# Redesigning a helical minibinder against the regulatory protein MarR

One glutamate stands out on the target surface studied here, an acidic side chain among leucines and isoleucines. A binder there must cover a greasy helical face and still give that charge a partner. The target is the regulatory protein MarR from a member of the Spirochaetota, possibly one domain of it; MarR-family proteins are bacterial transcription regulators. All structures and binding effects described below were computed, and none was measured.

Target sequence: MHQQLCALKDILRSITQLEEAIQATYHISLTEAMVLCAIDGGCRYAHDLAEDVGLSPSRLSRIIAGLERKGLLEREQNREDRRHWQNRPTEAGKTLLVHMKTEGIDIPPALESIILVHEKE

Starting binder, 69 residues: SDEKEFKKTLKRAKDLQKAVRNKEIGKGEGLQLTKSIIRDALATGENVPDSLVQELLQIVISILALIFN

Here is the predicted structure of the unmutated complex.
């Protein structure tokens, strides 16, 4: 067994563990978590958000609707351009994000160096 | 052969890296395709030269850095 194949196995297991931990702890998918995080980080308009997370507009709309039903996200009309909607986390959504970043998810070691060097989440 | 199949997987990884870097594919779909590439590499990787496996590993790490950053 190559050491490089062992590293690949560890990476695959770690990605799966992250997905499972988010679902088990917060009852959202990793994709839903990525969308919520992007909105909290300032990516509030649907077009920019779809591009950032790599979703079709229709699939993004379904993800946003699901987050709204769960009380984690809300839409508001842009006061400066009433033709555009923007998204923002609810208080519950903000609480979920803070918990996820501080105490709620152990990042598997194989991903930790990749994530911590470039991004915290 | 396993090496021939591994090289196809390596090509897929290079294409995905390019697509993620150029934002032609999003982070969510990119992550799922990365998982598929790893599974296929593990299926054939025992019987291929170390240099090919190392090359694939570096590409996978690069893709994940792009996705999570």
């Amino acid at each position: 067994m190559h050491q490089q194949l062992c590293a690949l196995k560890d990476i695959l297991r770690s990605i799966t563990q992250l997905e499972e931990a988010i679902q088990a702890t917060y009852h959202i998918s990793l994709t839903e978590a990525m969308v919520l995080c992007a909105i909290d980080g300032g990516c509030r308009y649907a077009h920019d958000l779809a591009e950032d997370v790599g979703l079709s507009p229709s699939r993004l709309s379904r993800i946003i609707a699901g987050l709204e039903r769960k009380g984690l996200l809300e839409r508001e009309q842009n006061r400066e351009d009433r033709r555009h909607w923007q998204n923002r986390p609810t208080e519950a959504g903000k609480t979920l994000l803070v918990h996820m970043k501080t105490e709620g998810i152990d990042i598997p070691p194989a991903l930790e160096s990749i994530i911590l060097v470039h991004e915290k989440e | 052969s396993d090496e021939k199949e591994f090289k196809k997987t390596l090509k897929r990884a290079k294409d995905l890296q390019k697509a993620v870097r150029n934002k032609e594919i999003g982070k969510g779909e990119g992550l799922q395709l990365t998982k598929s590439i790893i599974r296929d590499a593990l299926a054939t990787g025992e019987n291929v030269p170390d240099s090919l496996v190392q090359e694939l590993l570096q590409i996978v790490i690069s893709i994940l850095a792009l996705i999570f950053n």

The glutamate is Glu19 of the target. In the starting model, binder residues Gln32 and Lys35, both on helix 2, met it with a hydrogen bond and a salt bridge. Ile38 and Leu42, further along helix 2, and Leu57, Val60, Ile61, Leu64 and Phe68 on helix 3 covered target residues that included Leu5, Leu8, Ile15 and Ile114. Each design below was compared with the reference, meaning the best design up to that point.

Design 1. Four substitutions were made together in the starting binder: Gln32→His, Arg39→Val and Leu42→Ala on helix 2, and Ile67→Phe on helix 3. Gln32 hydrogen-bonded to target Glu19, Leu42 packed against Leu5 and Lys9, and Arg39 and Ile67 only grazed Leu12 and Met34. The combination was predicted to destabilize the complex severely, so the reference stayed unchanged. His32 and Phe67 held no steady contact, Val39 still only grazed Leu12, and Ala42 kept Lys9 but lost Leu5. Binder Phe68 also lost Leu18. A smaller side chain at 42 and an unpartnered Glu19 probably both hurt, though the four changes cannot be separated.

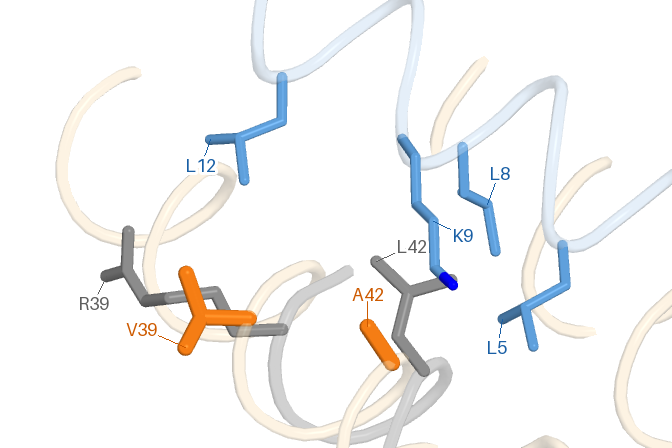
Leu42→Ala and Arg39→Val near target residues Leu5, Leu8, Lys9 and Leu12, with the old side chains gray, the new ones orange and the target's blue. In every panel, a dashed line is a polar contact in that particular model; only those that persist from model to model count as bonds in the text.

Design 2. Ser36→Gln was made alone, on helix 2, where the serine had no steady contact with the target. The design scored level with the reference, which was kept. Gln36 made no steady contact either, so the likely reason is simply that this position lies away from the interface.

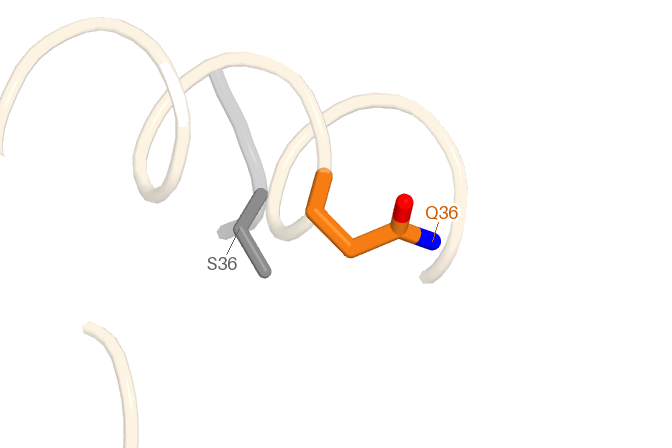
Ser36→Gln on binder helix 2, with no target residue close enough to be drawn.

Design 3. Asn69→Lys changed the last residue of the binder, in the loop after helix 3, where the asparagine brushed target Ile114 and Ile115. Predicted affinity was essentially unchanged, and the reference stood. Lys69 had no steady contact; elsewhere, binder Ala65 gained His118 while Lys27 lost its packing on Met34. The asparagine's contacts were perhaps too light at this stage for their loss to matter.

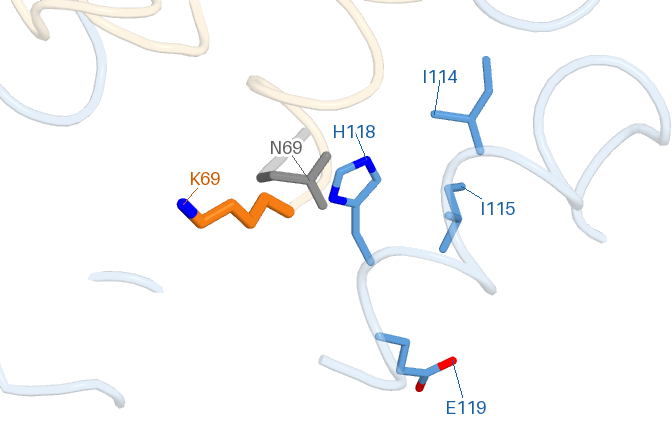
Asn69→Lys at the end of the binder, near target residues Ile114, Ile115, His118 and Glu119.

Design 4. Ser36→Gln returned, now joined by three helix 3 substitutions: Val53→Gln, Leu57→His and Ala65→Lys. Val53 packed on target Gln4 and Leu5, Leu57 on Gln4, Ala7 and Leu8, and Ala65 just touched Ile114. The set was expected to enhance affinity, and all four changes were carried into the new reference. Gln53 packed on His2 as well as Gln4 and Leu5; His57 hydrogen-bonded to Gln4 while still packing on Ala7 and Leu8; Lys65 packed on Ile114. In exchange, binder Glu46 lost Leu5 and Gln54 lost its hydrogen bond to Gln4. Polar side chains may suit the polar edge formed by His2 and Gln4, but only Ser36→Gln had been tested alone, without effect, so the credit stays shared among the others.

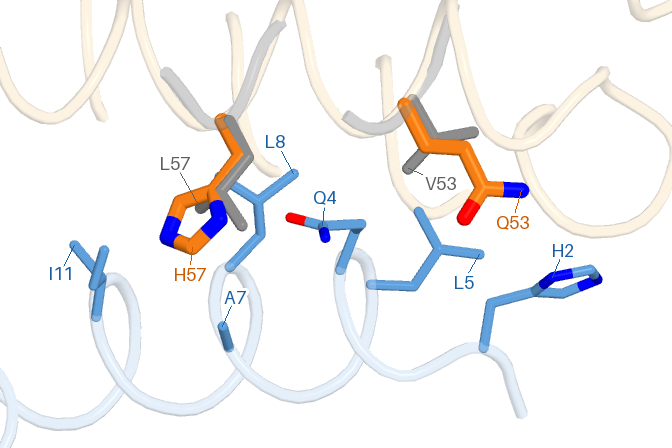
Leu57→His and Val53→Gln near target residues His2, Gln4, Leu5, Ala7, Leu8 and Ile11.

Design 5. Two helix 2 substitutions were paired, Gly28→Asp and Leu31→Val. Gly28 lightly touched target Thr31 and Val53, while Leu31 packed on Ile15 and Leu30. The pair scored above the reference and replaced it. Asp28 hydrogen-bonded to Thr31, formed a salt bridge with Arg59, packed on Thr31, Val53 and Leu55, and shared a backbone hydrogen bond with Val53. Val31 only grazed Ile15 and Met34. Binder Ile38 gained Ile11, and Asp50 lost a hydrogen bond to His2. The likeliest gain is that position 28 now had a side chain to fill space beside the target, although the pairing leaves this unproven.

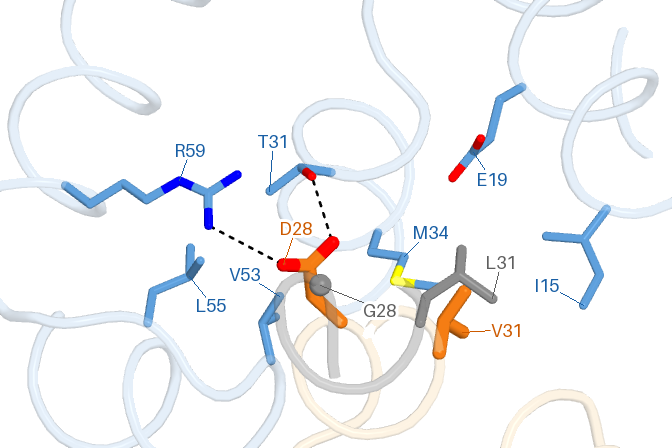
Gly28→Asp and Leu31→Val near target residues Ile15, Glu19, Thr31, Met34, Val53, Leu55 and Arg59.

Design 6. Glu46→Asp shortened an acidic side chain in the loop between helices 2 and 3. The glutamate's contact with the target was a hydrogen bond from its own backbone to His2. The design was predicted to be neither more nor less stable, so the reference remained. Asp46 kept the same backbone bond, which probably explains the tie, and binder Leu56 gained packing on Leu8.

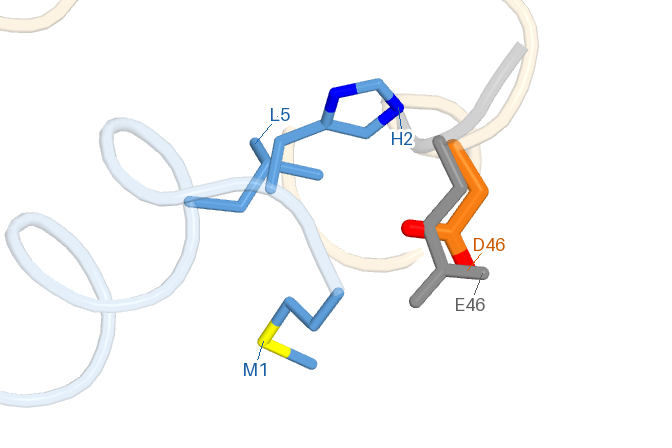
Glu46→Asp near target residues Met1, His2 and Leu5.

Design 7. Leu42→Phe, Glu46→Asn, Gln54→Ser and His57→Phe were combined. Leu42 packed on target Leu5 and Lys9, Glu46 held His2 through its backbone, Gln54 packed on Gln4, and His57 hydrogen-bonded to Gln4 and packed on Ala7 and Leu8. The combination was expected to reduce affinity, and none of it was kept. Phe42 exchanged Leu5 for Met1, Asn46 lost its contact, and Ser54 merely grazed Gln4. Phe57 packed on Gln4, Ala7, Leu8 and Ile11 but had no hydrogen bond. Binder Lys27 gained a salt bridge with Asp52, Leu56 gained Leu8 and Ile61 gained Ile11. Weaker polar contact with His2 and Gln4 may have outweighed these gains, but no single change can be blamed.

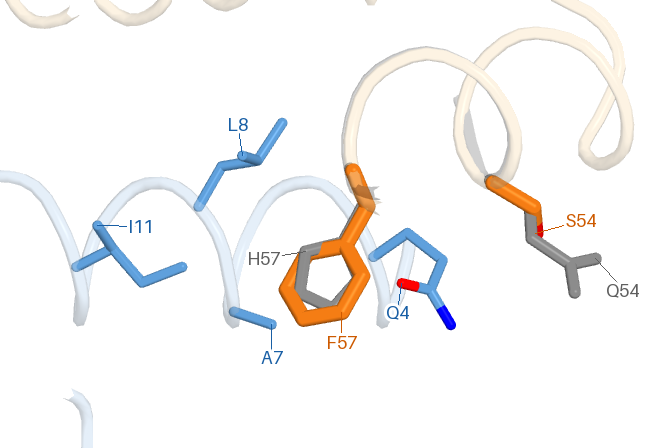
His57→Phe and Gln54→Ser near target residues Gln4, Ala7, Leu8 and Ile11.

Design 8. Phe68→Asn was a single substitution near the end of helix 3, where the phenylalanine packed on target Leu18 and Ile115. It scored below the reference, which was retained. Asn68 kept Ile115 but lost Leu18; binder Leu56 gained Leu8, and Asp28 lost Leu55. A small polar side chain is probably a poor replacement for an aromatic ring among hydrophobic neighbors.

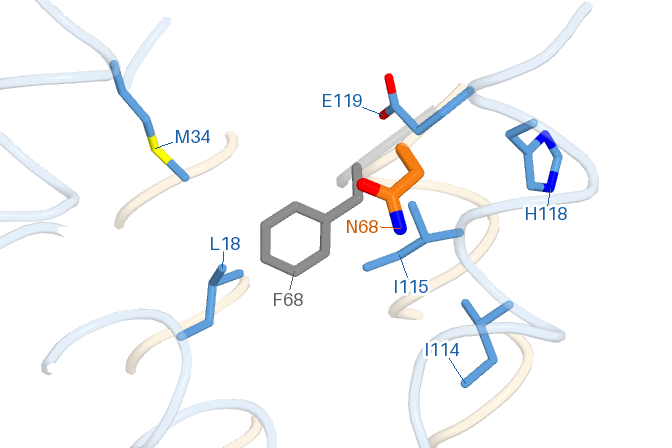
Phe68→Asn near target residues Leu18, Met34, Ile114, Ile115, His118 and Glu119.

Design 9. Gly26→Asn, in the loop before helix 2, was joined by Val31→Leu and Arg39→Leu on that helix and by Glu46→Tyr in the next loop. Gly26 grazed target residues Glu51 to Gly54, Val31 grazed Ile15 and Met34, Arg39 grazed Leu12, and Glu46 held His2 through its backbone. The set was predicted to destabilize the complex, and the reference was unchanged. Several contacts actually grew: Leu31 packed on Ile15, Leu39 on Leu12, and Tyr46 on His2 and Leu5, while Asn26 only grazed Gly54 and Leu55. Binder Lys27 gained Val53 and Phe68 gained Leu30. However, Lys27 lost its backbone hydrogen bond with Asp52, and Asp28 lost both its backbone bond and its packing with Val53. Those losses may have cost more than the added greasy contact returned.

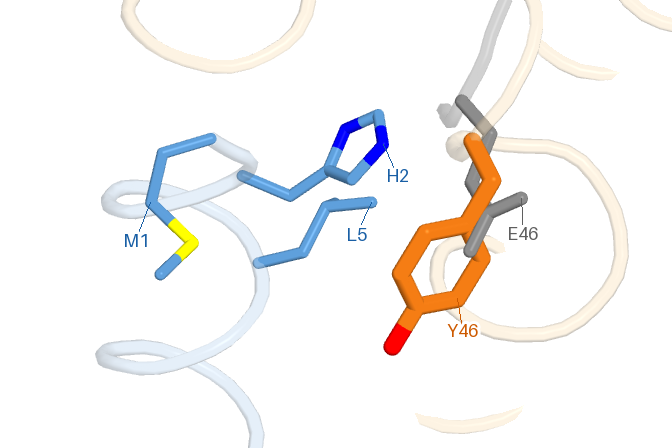
Glu46→Tyr near target residues Met1, His2 and Leu5.

Design 10. Gly26→Arg, Lys27→Leu, Leu42→Phe and Ile61→Val were made together. Gly26 grazed Glu51 to Gly54 of the target; Lys27, at the start of helix 2, packed on Met34 and shared backbone hydrogen bonds with Asp52 and Val53; Leu42 packed on Leu5 and Lys9, and Ile61 on Ile114. A large drop in affinity was predicted, and the reference was kept. Arg26 packed on Leu55, Leu27 on Met34 and Val53, and Phe42 and Val61 kept their predecessors' contacts. Binder Glu46 gained His2 and Leu56 gained Leu8. The backbone bonds at 27 vanished, and Asp28 lost its hydrogen bonds to Thr31 and Val53 and its packing on Val53. Replacing a charged lysine beside acidic Asp52 with leucine is a plausible cause, not an isolated one.

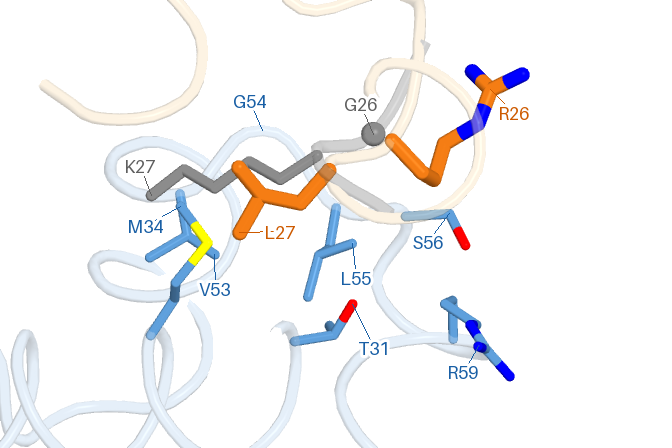
Lys27→Leu and Gly26→Arg near target residues Thr31, Met34, Val53, Gly54, Leu55, Ser56 and Arg59, with the old binder laid onto the new pose.

Design 11. Asp28→His was combined with three helix 3 substitutions, Gln53→Ser, His57→Leu and Lys65→Glu. Asp28 engaged target Thr31, Val53, Leu55 and Arg59; Gln53 packed on His2, Gln4 and Leu5; His57 bonded to Gln4 and packed on Ala7 and Leu8; Lys65 packed on Ile114. The design was expected to bind about as well as the reference, which stayed in place. His28 hydrogen-bonded to Thr31 and Arg59 and kept the packing and the backbone bond. Ser53 only grazed Met1, Gln4 and Leu5, Leu57 packed on Gln4, Ala7 and Leu8, and Glu65 still packed on Ile114. Binder Gln54 regained a hydrogen bond to Gln4. Most contacts survived, which fits the tie, though opposing effects could be hidden within it.

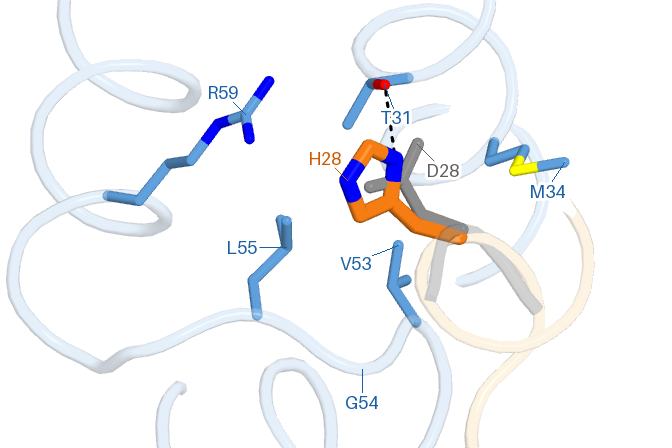
Asp28→His near target residues Thr31, Met34, Val53, Gly54, Leu55 and Arg59.

Design 12. Lys27→Ile was made alone. The lysine packed on target Met34 and shared backbone hydrogen bonds with Asp52 and Val53. The design scored far below the reference, which was retained. Ile27 still packed on Met34, but both backbone bonds were gone, and binder Asp28 lost its packing on Thr31. Isoleucine also lacks the positive charge that suits a place beside Asp52, a likely part of the penalty.

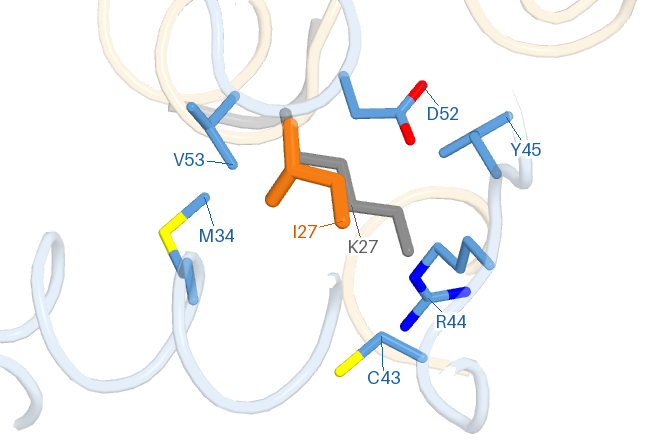
Lys27→Ile near target residues Met34, Cys43, Arg44, Tyr45, Asp52 and Val53.

Design 13. Thr44→Val altered a helix 2 residue with no steady target contact. No real change in stability was predicted, and the reference stood. Val44 also stayed clear of the target, in keeping with that result. Binder Asp50 gained a hydrogen bond to His2, and Leu56 gained packing on Leu8.

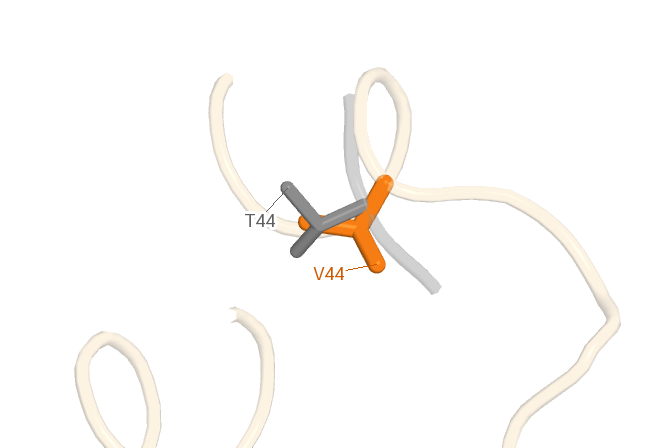
Thr44→Val on binder helix 2, with no target residue close enough to be drawn.

Design 14. Asp28→Pro was made alone. The aspartate hydrogen-bonded to target Thr31, paired with Arg59, shared a backbone bond with Val53, and packed on Thr31, Val53 and Leu55. The substitution was predicted to stabilize the complex, and Pro28 entered the new reference. It packed on Thr31, Met34, Val53 and Leu55, but the hydrogen bonds and the salt bridge were lost, as was the backbone bond between binder Lys27 and Asp52. Val31 gained Leu30, and Leu56 gained Leu8. Proline's nonpolar surface may suit Met34, Val53 and Leu55, yet the contacts alone do not fully explain the gain.

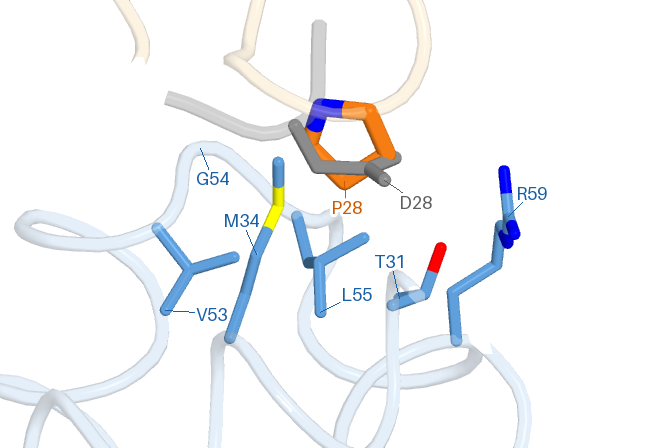
Asp28→Pro near target residues Thr31, Met34, Val53, Gly54, Leu55 and Arg59.

Design 15. Phe68→His and Asn69→Lys changed neighboring residues at the end of the binder. Phe68 now packed on target Leu18, Met34 and Ile115, while the side chain of Asn69 hydrogen-bonded to the backbone of Ile114 and Leu116 and packed on Leu116. The pair was expected to reduce affinity and was not kept. His68 retained only Ile115, and Lys69 had no steady contact. The smaller, more polar ring probably covered the hydrophobic patch less well; the share due to position 69 is unknown.

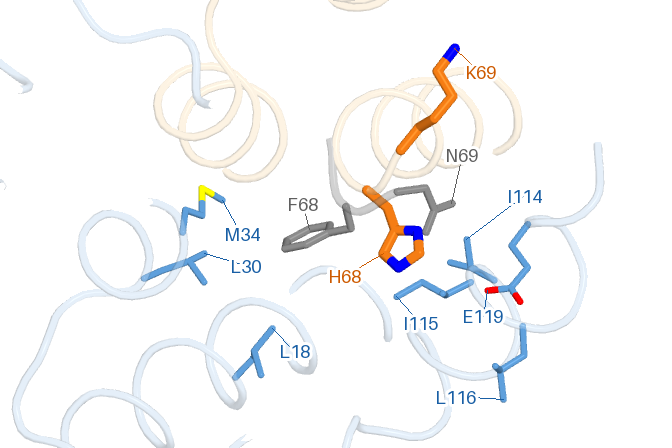
Phe68→His and Asn69→Lys near target residues Leu18, Leu30, Met34, Ile114, Ile115, Leu116 and Glu119.

Design 16. Lys65→Arg exchanged one positive side chain for another on helix 3, where the lysine packed on target Ile114. The design scored on a par with the reference, which remained. Arg65 packed on Ile114 too, a likely reason for the tie, although binder Asn69 lost its hydrogen bond to the backbone of Ile114.

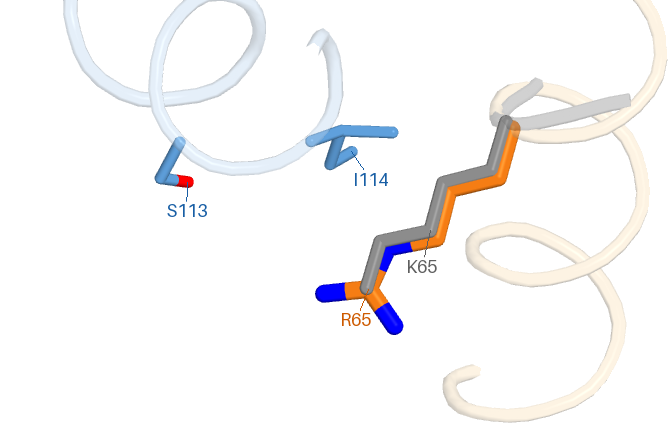
Lys65→Arg near target residues Ser113 and Ile114.

Design 17. Ile67→Ala trimmed a helix 3 side chain that only grazed target Met34. Predicted affinity held steady, and the reference was not replaced. Ala67 grazed Met34 as before, so little direct contact was at stake, although binder Val31 lost its packing on Leu30.

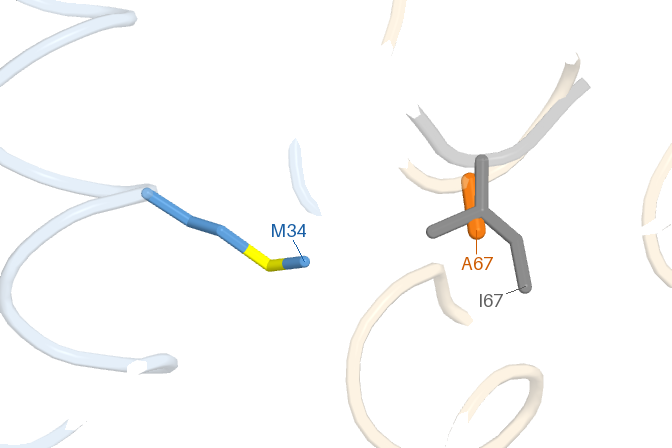
Ile67→Ala near target residue Met34.

The best design overall was therefore Design 14. It carried Gly28→Pro, Leu31→Val, Ser36→Gln, Val53→Gln, Leu57→His and Ala65→Lys relative to the start, and was predicted to bind far better than the starting binder.

Final binder sequence: SDEKEFKKTLKRAKDLQKAVRNKEIGKPEGVQLTKQIIRDALATGENVPDSLQQELHQIVISILKLIFN

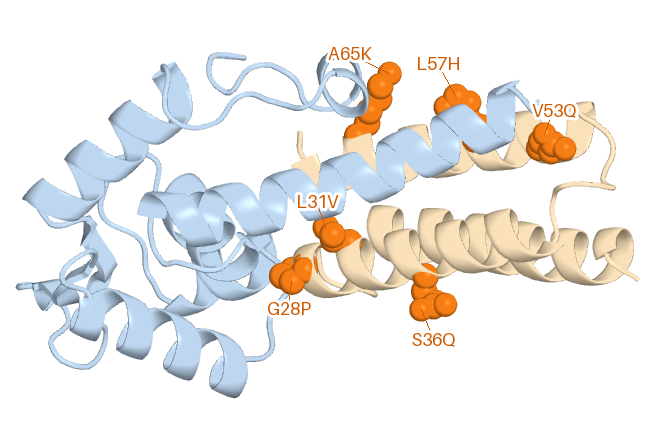
The whole final complex, with the target pale blue, the binder pale orange, and the side chains that differ from the start shown as orange spheres.

What this target wants from a binder, as far as the predictions show, is a greasy core with well-placed polar contacts around it. Ile38, Leu42, Val60, Ile61 and Leu64 supplied the core, facing target residues from Leu5 to Ile15 and Ile114. Leucine looked preferable at 42, since alanine and phenylalanine appeared only in weaker designs, though always with other changes. Position 68 favored a large aromatic side chain: asparagine alone was worse, and histidine was worse alongside a change at 69.

Position 27 called for lysine. Isoleucine alone was strongly disfavored, and leucine fared badly within a group. At position 28, proline was favored over aspartate, and a bare glycine looked weakest, though it was replaced only as part of a pair. Glu19 should keep its polar partners: Lys35 was never varied, and losing Gln32 coincided with a large predicted drop.

Near His2 and Gln4, glutamine at 53 and histidine at 57 arrived with an improvement, but serine and leucine there were tolerated in a mixed design, so the preference is tentative. Position 65 accepted lysine, arginine or glutamate, and positions 36, 44 and 67 tolerated the single changes tried. The predictions favor leaving such quiet positions for other needs, protecting Lys27 and Phe68, and not assuming that more hydrophobic contact always means tighter binding.